Side-chain preferences of a minibinder against a DUF302 domain-containing protein

The target, a DUF302 domain-containing protein from Paracoccaceae, is represented by this sequence: MKTTLTGAIVAAMLAMPAWSDGFYTVDVDADFEDVVFNVEMAITNQGLVIDDVSYVGRMLERTKEDVGGEKDLFVDARIFSFCSAPLSREVMEAKLRNIQFCPYNVYVYQSAEEGAPVVVGYREFNEPTMRSINYLLQQIVAEAAGG

The starting design is a helical minibinder of 94 residues: MEEVRAIVESGHTGVEEKVEELREDLSGMDSAEVLRAFRYLYKQYLEANAEWLAAGGTDPDLAQKTDALYALAKFAFLYVVANFPEKESRLYQQ

Backbone model:
């Protein structure tokens, strides 16, 4: 958690990281758009550029009736995609087929269930030559969840 | 933009007063102007945060500057979400 030196360390973090089936997630008790702002900030604080933002939650809601959807899935869900020339070159020089992991993604979503927290997460790559990317993604998610 | 820059540079104004001044200034702007203000504030935040970390993350004046810029950039971000939702995707552009 990044805190100021104003003499009041606010433990605003009820975020608890979880790791399950190759997914690293943190639950955040905050408004969805506040968490989205923090995700953008965390990515750009690493010196990365966001290449694309996918509004998955809105797409699923907009198309629900057209495809016969029966349940509300999310309050909202958004995917941030980025890739950088140095990181991509590093992992692809190690193993060329690592191109198939680009771009890298951070996920933000809030279940439609009442009282659901906002979730920030990423999918862990099992490929050993992608470990530096896994650590970067973990750092981004941790920073975004800590505000 | 000169108004927004003046908010950032005022040394004696507290964060809440700066946010109120920003709200007033943004209310007179169109969506393109608000987006430019957001990008300026966001860039100022990124630079201040980097400076704070480079100084060891313990300088209280740099922490205060960074916190103020965080609040201003966040306000402008949420202002776009609330008032110009059709422009929301532009919040992530360089």
């Amino acid at each position: 958690m990044k805190t100021t030196l104003t003499g009041a360390i606010v433990a605003a973090m009820l975020a608890m990281p979880a790791w399950s089936d190759g997914f690293y997630t943190v639950d955040v008790d905050a408004d969805f758009e506040d968490v989205v702002f923090n995700v953008e900030m965390a990515i750009t604080n690493q010196g990365l550029v966001i290449d694309d933002v996918s509004y998955v939650g809105r797409m699923l809601e907009r198309t629900k009736e057209d495809v016969g959807g029966e349940k509300d899935l999310f309050v909202d869900a958004r995917i941030f995609s980025f890739c950088s020339a140095p990181l991509s070159r590093e992992v692809m020089e190690a193993k060329l087929r690592n191109i198939q992991f680009c771009p890298y993604n951070v996920y933000v979503y809030q279940s439609a269930e009442e009282g659901a927290p906002v979730v920030v997460g990423y999918r862990e790559f099992n490929e050993p030559t992608m470990r530096s990317i896994n650590y970067l993604l973990q750092q981004i998610v941790a920073e975004a969840a800590g505000g | 933009m000169e108004e927004v820059r003046a908010i950032v540079e005022s040394g004696h104004t507290g964060v809440e007063e700066k946010v109120e001044e920003l709200r007033e200034d943004l209310s007179g702007m169109d969506s393109a102007e608000v987006l430019r203000a957001f990008r300026y504030l966001y860039k100022q935040y990124l630079e201040a945060n980097a400076e704070w970390l480079a100084a060891g993350g313990t300088d209280p004046d740099l922490a205060q500057k960074t916190d103020a810029l965080y609040a201003l950039a966040k306000f402008a971000f949420l202002y776009v979400v609330a008032n110009f939702p059709e422009k929301e995707s532009r919040l992530y552009q360089q």

The site centres on a target helix that presents hydrophobic Val36, Phe37 and Met41 among acidic Glu33, Asp34 and Glu40 and polar Asn38, Thr44 and Asn45. Nearby, the target adds Val53, Tyr55, Phe80 and the basic Arg58 and Arg78. The binder meets this surface with its third, fourth and fifth helices. All structures and binding effects described here are computed, not measured. Each candidate carries one swap and is compared with the parent, the best design up to that point.

The first candidate, with leucine in place of the binder's Glu88, is predicted to be a far worse binder than the parent. Glu88, in the fifth helix, forms salt bridges with the target's Arg58 and Arg78, although it also lies near the like charge of Glu33. Leucine removes attraction and repulsion together, and no reliable binding arrangement emerges, which suggests that the attraction matters more.

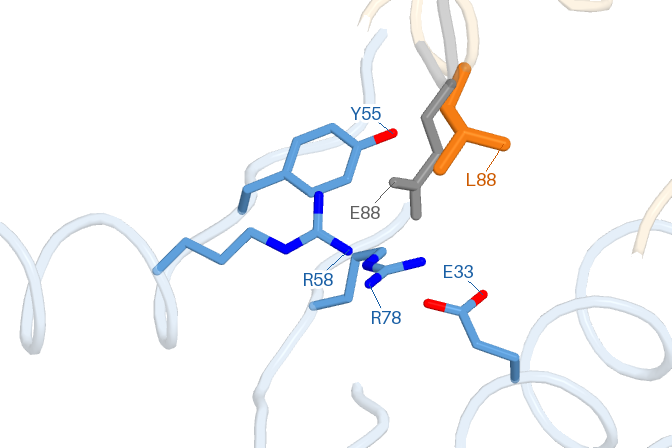
Leucine (new, orange) in place of Glu88 (old, gray), laid onto the parent's pose, with target Glu33, Tyr55, Arg58 and Arg78 in blue. In every panel, a dashed line is a polar contact in that particular model; only those that persist from model to model count as bonds in the text.

The model says that histidine in place of the binder's Phe38 weakens the interface. This third-helix phenylalanine only grazes the target's Phe37 and Glu40, yet the candidate cannot be placed with confidence. A smaller, more polar ring may suit the edge of the hydrophobic patch less well.

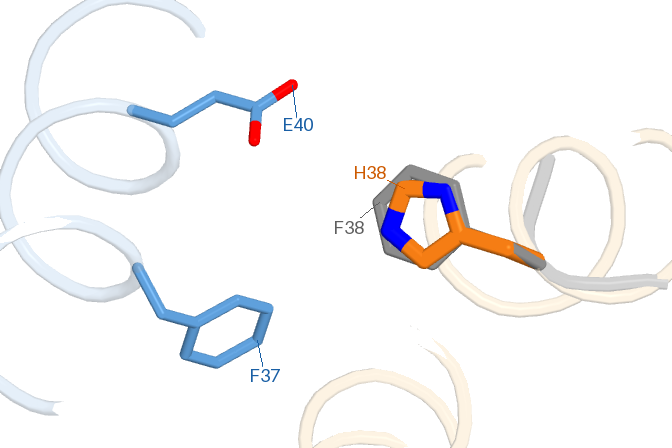
Histidine in place of Phe38, laid onto the parent's pose, with target Phe37 and Glu40.

Glutamate in place of the binder's Leu78 is a probable impairment, and a large one. Leu78, in the fourth helix, rests against the target's Glu33. The candidate's position is uncertain, but the swap would set one acid beside another, so repulsion is a plausible cause.

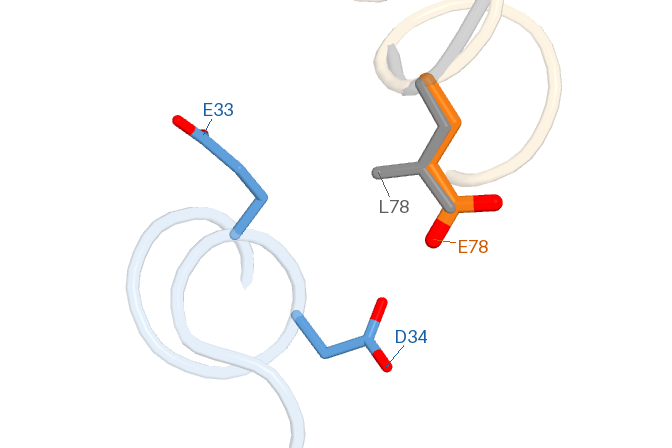
Glutamate in place of Leu78, laid onto the parent's pose, with target Glu33 and Asp34.

With phenylalanine in place of its Tyr45, the binder likely ranks far below the parent. This third-helix tyrosine lies against the target's Met41 and hydrogen-bonds to the target's Asn45. Phenylalanine keeps the ring without the hydroxyl and gives no dependable complex, pointing to the hydrogen bond as important.

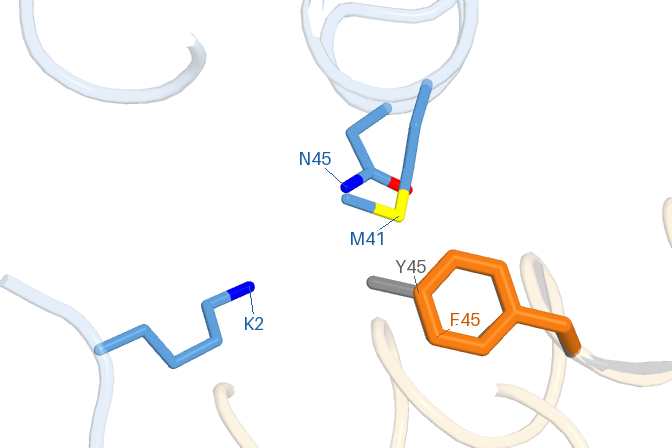
Phenylalanine in place of Tyr45, laid onto the parent's pose, with target Lys2, Met41 and Asn45.

The candidate with asparagine in place of the binder's Leu46 is expected to bind far worse than the parent. Leu46 covers the target's Thr44 from the third helix, whereas the asparagine has no contacts that can be trusted. An amide is costly to withdraw from water and probably substitutes poorly for this nonpolar contact.

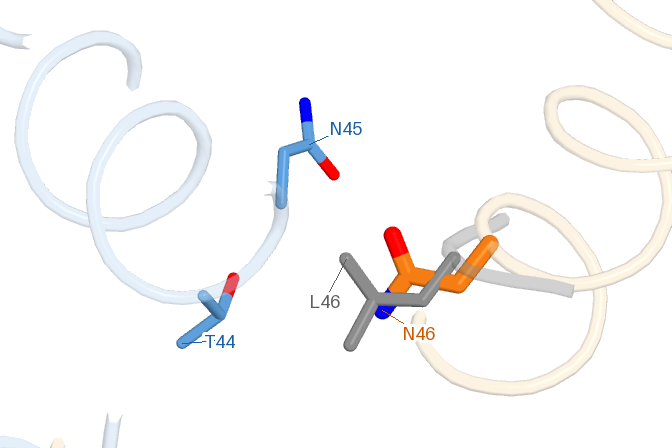
Asparagine in place of Leu46, with target Thr44 and Asn45.

In the model, proline in place of the binder's Asp59 greatly weakens the interface. Asp59 sits in a loop with no lasting hold on the target, so contacts do not explain why the candidate lacks a clear placement. Proline may distort the loop between the third and fourth helices.

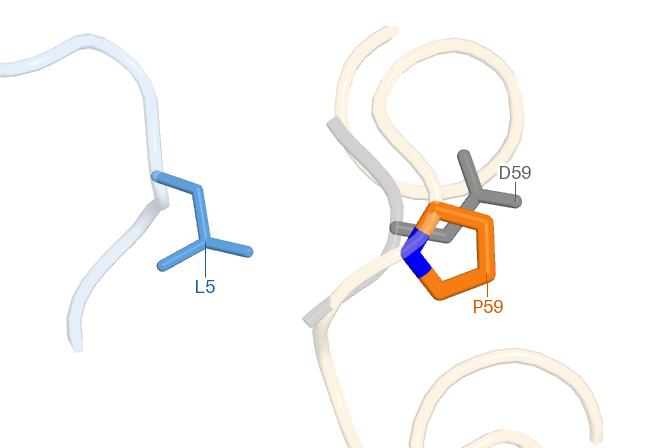
Proline in place of Asp59, laid onto the parent's pose, with target Leu5.

Tryptophan in place of the binder's Tyr45 probably impairs binding severely. The tyrosine's contacts with the target's Met41 and Asn45 give way to an ill-defined complex. The bulkier indole can donate a hydrogen bond, but from a different position, so both swaps here suggest a need for a well-placed hydroxyl.

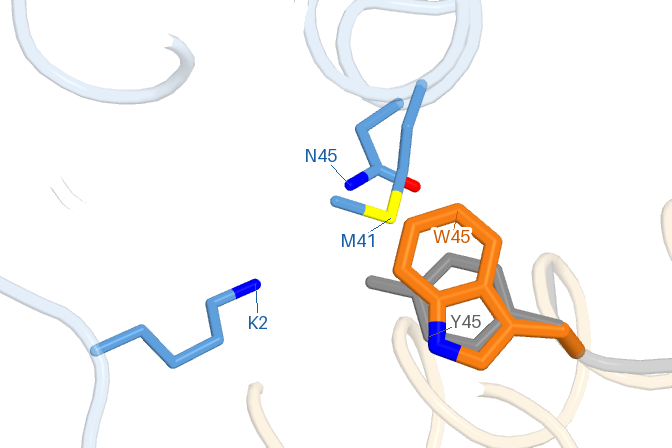
Tryptophan in place of Tyr45, laid onto the parent's pose, with target Lys2, Met41 and Asn45.

With leucine in place of its Arg90, the binder likely ranks above the parent. Neither side chain at this fifth-helix position touches the target consistently, but the binder's Phe77 gains contact with the target's Val36. Leucine may act indirectly, by adjusting how the helices settle together. This candidate becomes the parent.

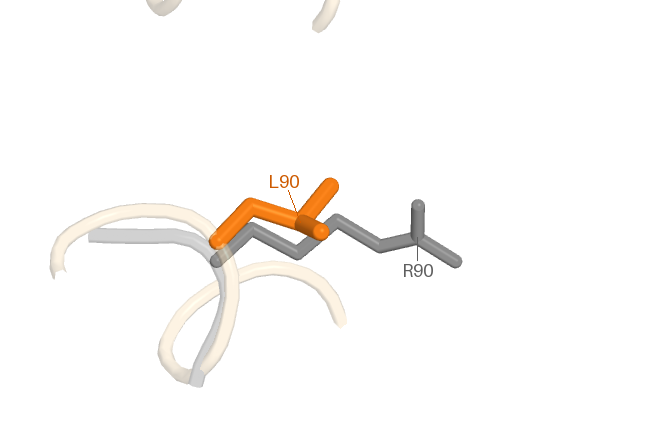
Leucine in place of Arg90, with no target residue near enough to be drawn.

The candidate with serine in place of the binder's Glu88 is computed to be a far worse binder than the new parent. Its placement is unresolved. Serine is polar but short and neutral, and presumably cannot replace the salt bridges to the target's Arg58 and Arg78.

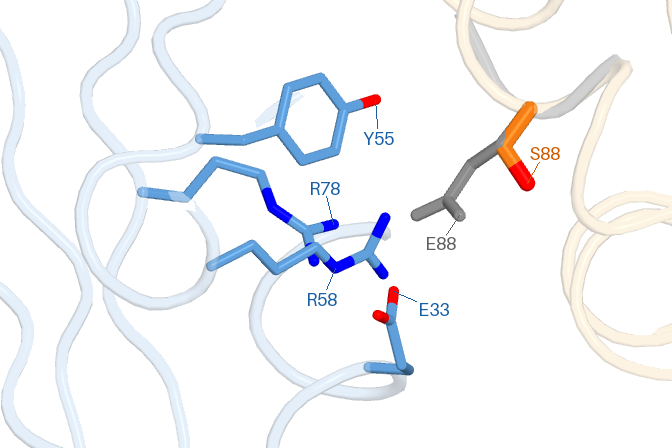
Serine in place of Glu88, laid onto the parent's pose, with target Glu33, Tyr55, Arg58 and Arg78.

The model indicates that arginine in place of the binder's Tyr42 weakens the interface sharply. In the parent, this third-helix tyrosine leans on the target's Met41 and Thr44 and hydrogen-bonds to the latter. Arginine could in principle pair with the target's nearby Glu40, but no convincing complex results. Its broad guanidinium group may fit this space poorly.

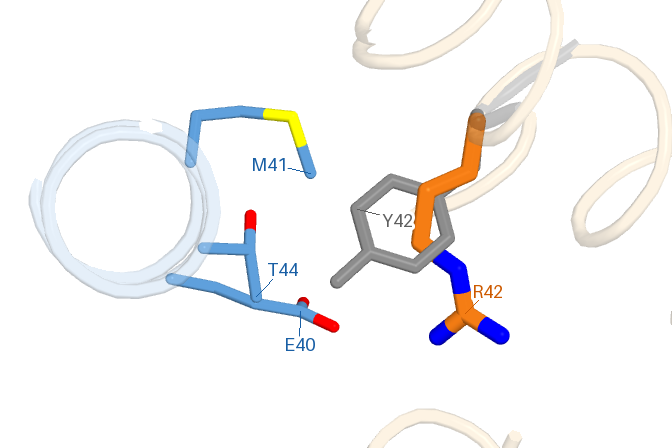
Arginine in place of Tyr42, laid onto the parent's pose, with target Glu40, Met41 and Thr44.

Tyrosine in place of the binder's Glu88 is predicted to be a major impairment. The salt bridges to the target's Arg58 and Arg78 are no longer possible, and the binder finds no assured position. An aromatic ring can stack against arginine, but here it appears to be no substitute for charge.

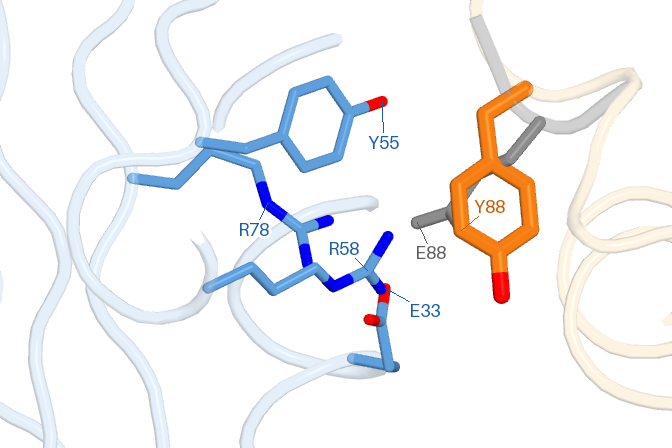
Tyrosine in place of Glu88, laid onto the parent's pose, with target Glu33, Tyr55, Arg58 and Arg78.

With glutamine in place of its Lys74, the binder likely falls far below the parent. In the parent, this fourth-helix lysine lies along the target's Phe37 and hydrogen-bonds to Asn38; in the starting design it forms a salt bridge with the target's Asp34. Glutamine can also hydrogen-bond but leaves the complex in doubt, so lysine's reach or charge seems necessary.

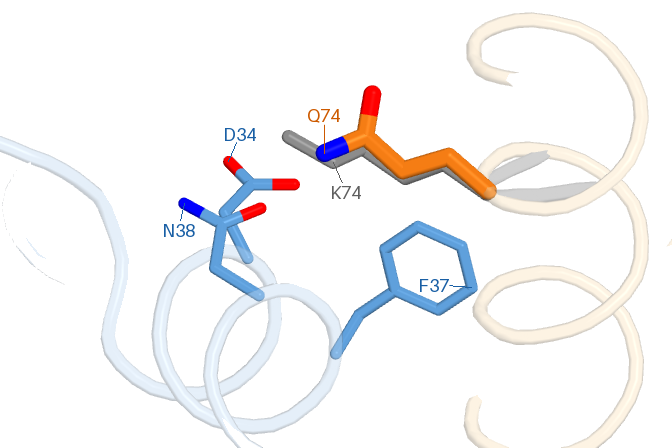
Glutamine in place of Lys74, laid onto the parent's pose, with target Asp34, Phe37 and Asn38.

The candidate with isoleucine in place of the binder's Glu88 is modelled as a far worse binder than the parent. It has no settled position and nothing to pair with the target's Arg58 and Arg78. Small, aliphatic and aromatic replacements all fare alike, making the missing carboxylate the simplest explanation.

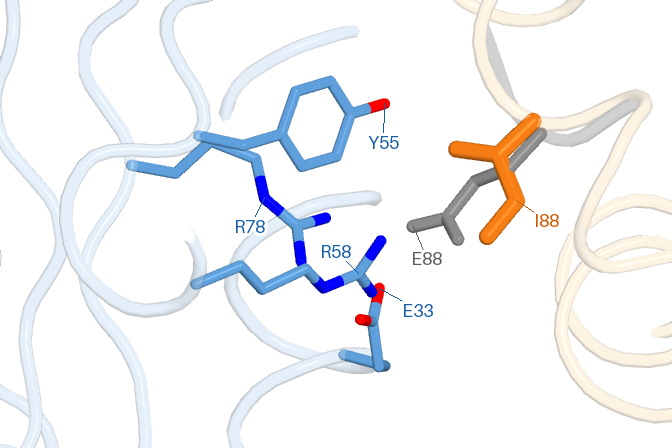
Isoleucine in place of Glu88, laid onto the parent's pose, with target Glu33, Tyr55, Arg58 and Arg78.

According to the model, lysine in place of the binder's Ala63 greatly strengthens the interface. Neither residue, early in the fourth helix, makes a persistent contact with the target, so the contacts leave the gain unexplained. Longer-range attraction to an acidic target is one possibility. Lys63 is carried forward with Leu90.

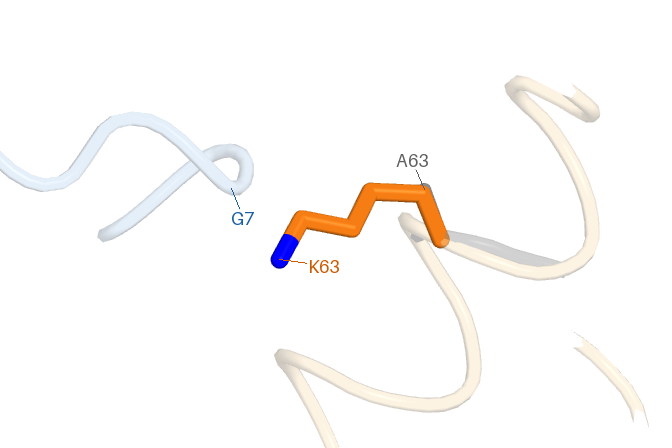
Lysine in place of Ala63, with the old binder laid onto the new pose and target Gly7 drawn.

Asparagine in place of the binder's Tyr42 is expected to be a severe impairment. The tyrosine covers the target's Met41 and Thr44 and hydrogen-bonds to Thr44, while the candidate cannot be positioned reliably. Asparagine is probably too short and polar to span that surface.

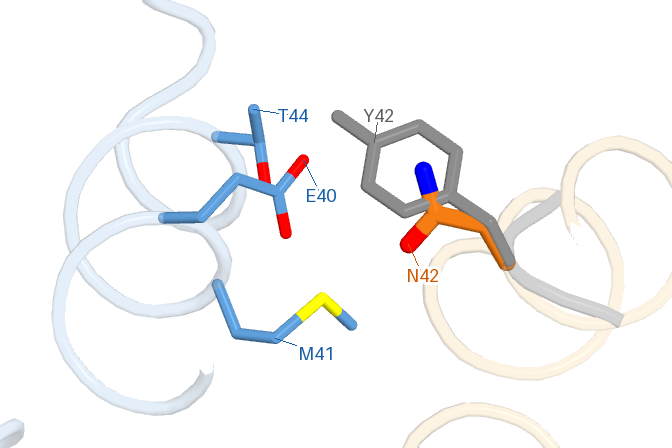
Asparagine in place of Tyr42, with target Glu40, Met41 and Thr44.

With phenylalanine in place of its Tyr92, the binder likely ranks alongside the parent. Tyr92, in the fifth helix, nestles among the target's Val36, Glu40, Val53 and Phe80 and hydrogen-bonds to Arg78. Phenylalanine instead meets the target's Phe37, Glu40 and Met41 as the binder shifts. The binder's Phe38 and Lys74 gain contact with the target's Phe37 and Asp34, respectively. Meanwhile, its Tyr42 and Leu46 lose their packing against the target's Thr44, and its Asn49 loses a hydrogen bond to the target's Asn45. Gains and losses appear to cancel, and the parent keeps Tyr92.

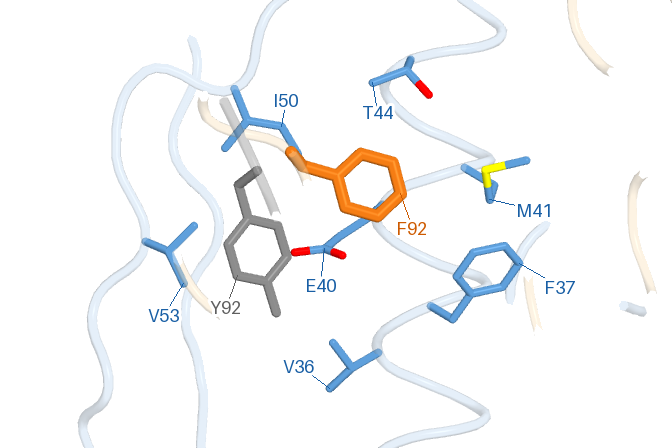
Phenylalanine in place of Tyr92, with target Val36, Phe37, Glu40, Met41, Thr44, Ile50 and Val53.

The candidate with lysine in place of the binder's Tyr42 is predicted to be a far better binder than the parent. Lysine gives up the hydrogen bond to the target's Thr44, but still lies against Met41 and Thr44 and adds a salt bridge to Glu40. Elsewhere, the binder's Phe38 gains contact with the target's Phe37, while its Glu88 loses contact with the target's Tyr55. A slender, flexible chain seems to preserve the packing while delivering a charge. Arginine's result, albeit in a parent lacking Lys63, suggests that charge alone is insufficient. Lys42 is carried forward.

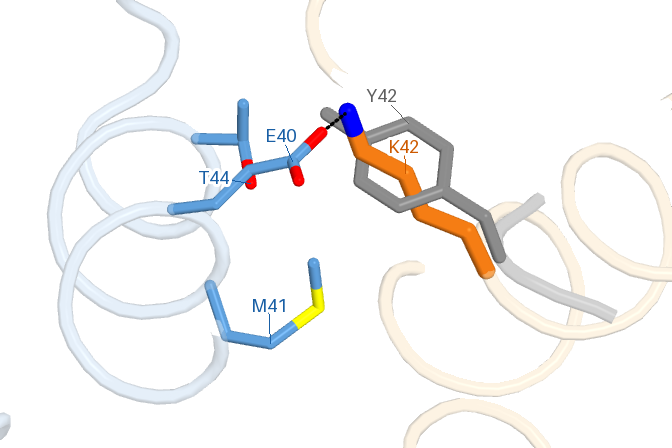
Lysine in place of Tyr42, with target Glu40, Met41 and Thr44.

The model says that leucine in place of the binder's Ala73 greatly weakens the interface. Both residues touch the target's Phe37 from the fourth helix, but with leucine the binder sits differently on the target. The larger side chain probably prevents the close approach that alanine allows, and Ala73 is retained.

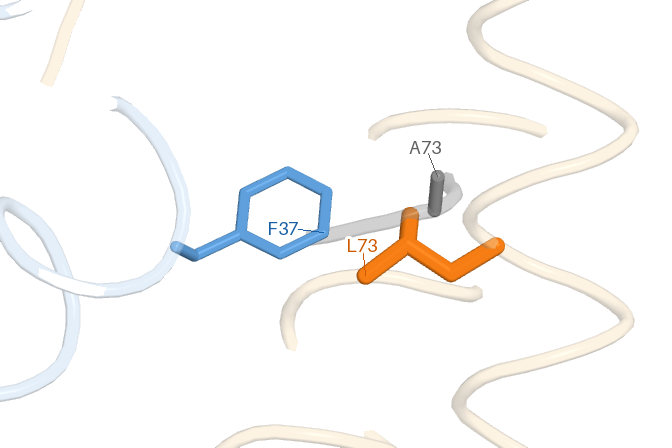
Leucine in place of Ala73, with target Phe37.

The best design overall combines Lys42, Lys63 and Leu90, has a confidently modelled interface, and is predicted to rank far above the start. Its sequence is: MEEVRAIVESGHTGVEEKVEELREDLSGMDSAEVLRAFRYLKKQYLEANAEWLAAGGTDPDLKQKTDALYALAKFAFLYVVANFPEKESLLYQQ

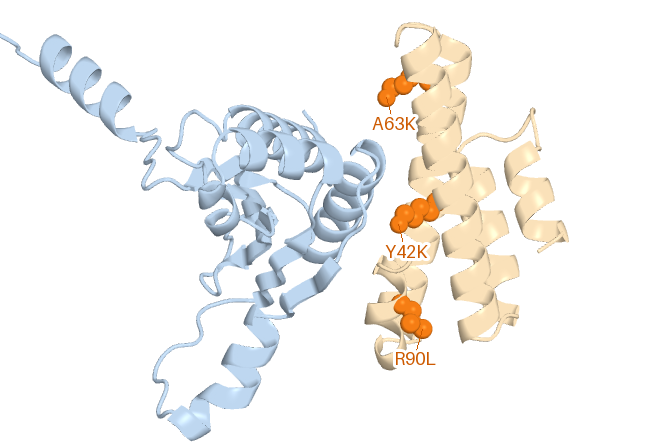
The whole final complex, with the target pale blue, the binder pale orange and the side chains that differ from the start as orange spheres.

The predictions favor a binder that fits closely around the target's Phe37 and Met41. Aromatic binder residues at positions 38, 45, 70 and 77 supply much of that cover, with a small alanine at 73, while Leu46 and Leu78 extend the packing to either side. Of these, positions 70 and 77 are supported by their contacts alone. Position 92 accepts tyrosine or phenylalanine, although the two sit differently.

Around this core, the predictions favor closely matched polar groups on the binder: lysine at 42 for the target's Glu40, tyrosine at 45 for its Asn45, lysine at 74 for its Asp34 and Asn38, and glutamate at 88 for its Arg58 and Arg78. The binder's Lys63 and Leu90 are favored without any steady contact. The changes predicted to be worth avoiding are a neutral residue at 88, an acid at 78, an amide at 42, 46 or 74, arginine at 42, histidine at 38, phenylalanine or tryptophan at 45, added bulk at 73 and proline at 59.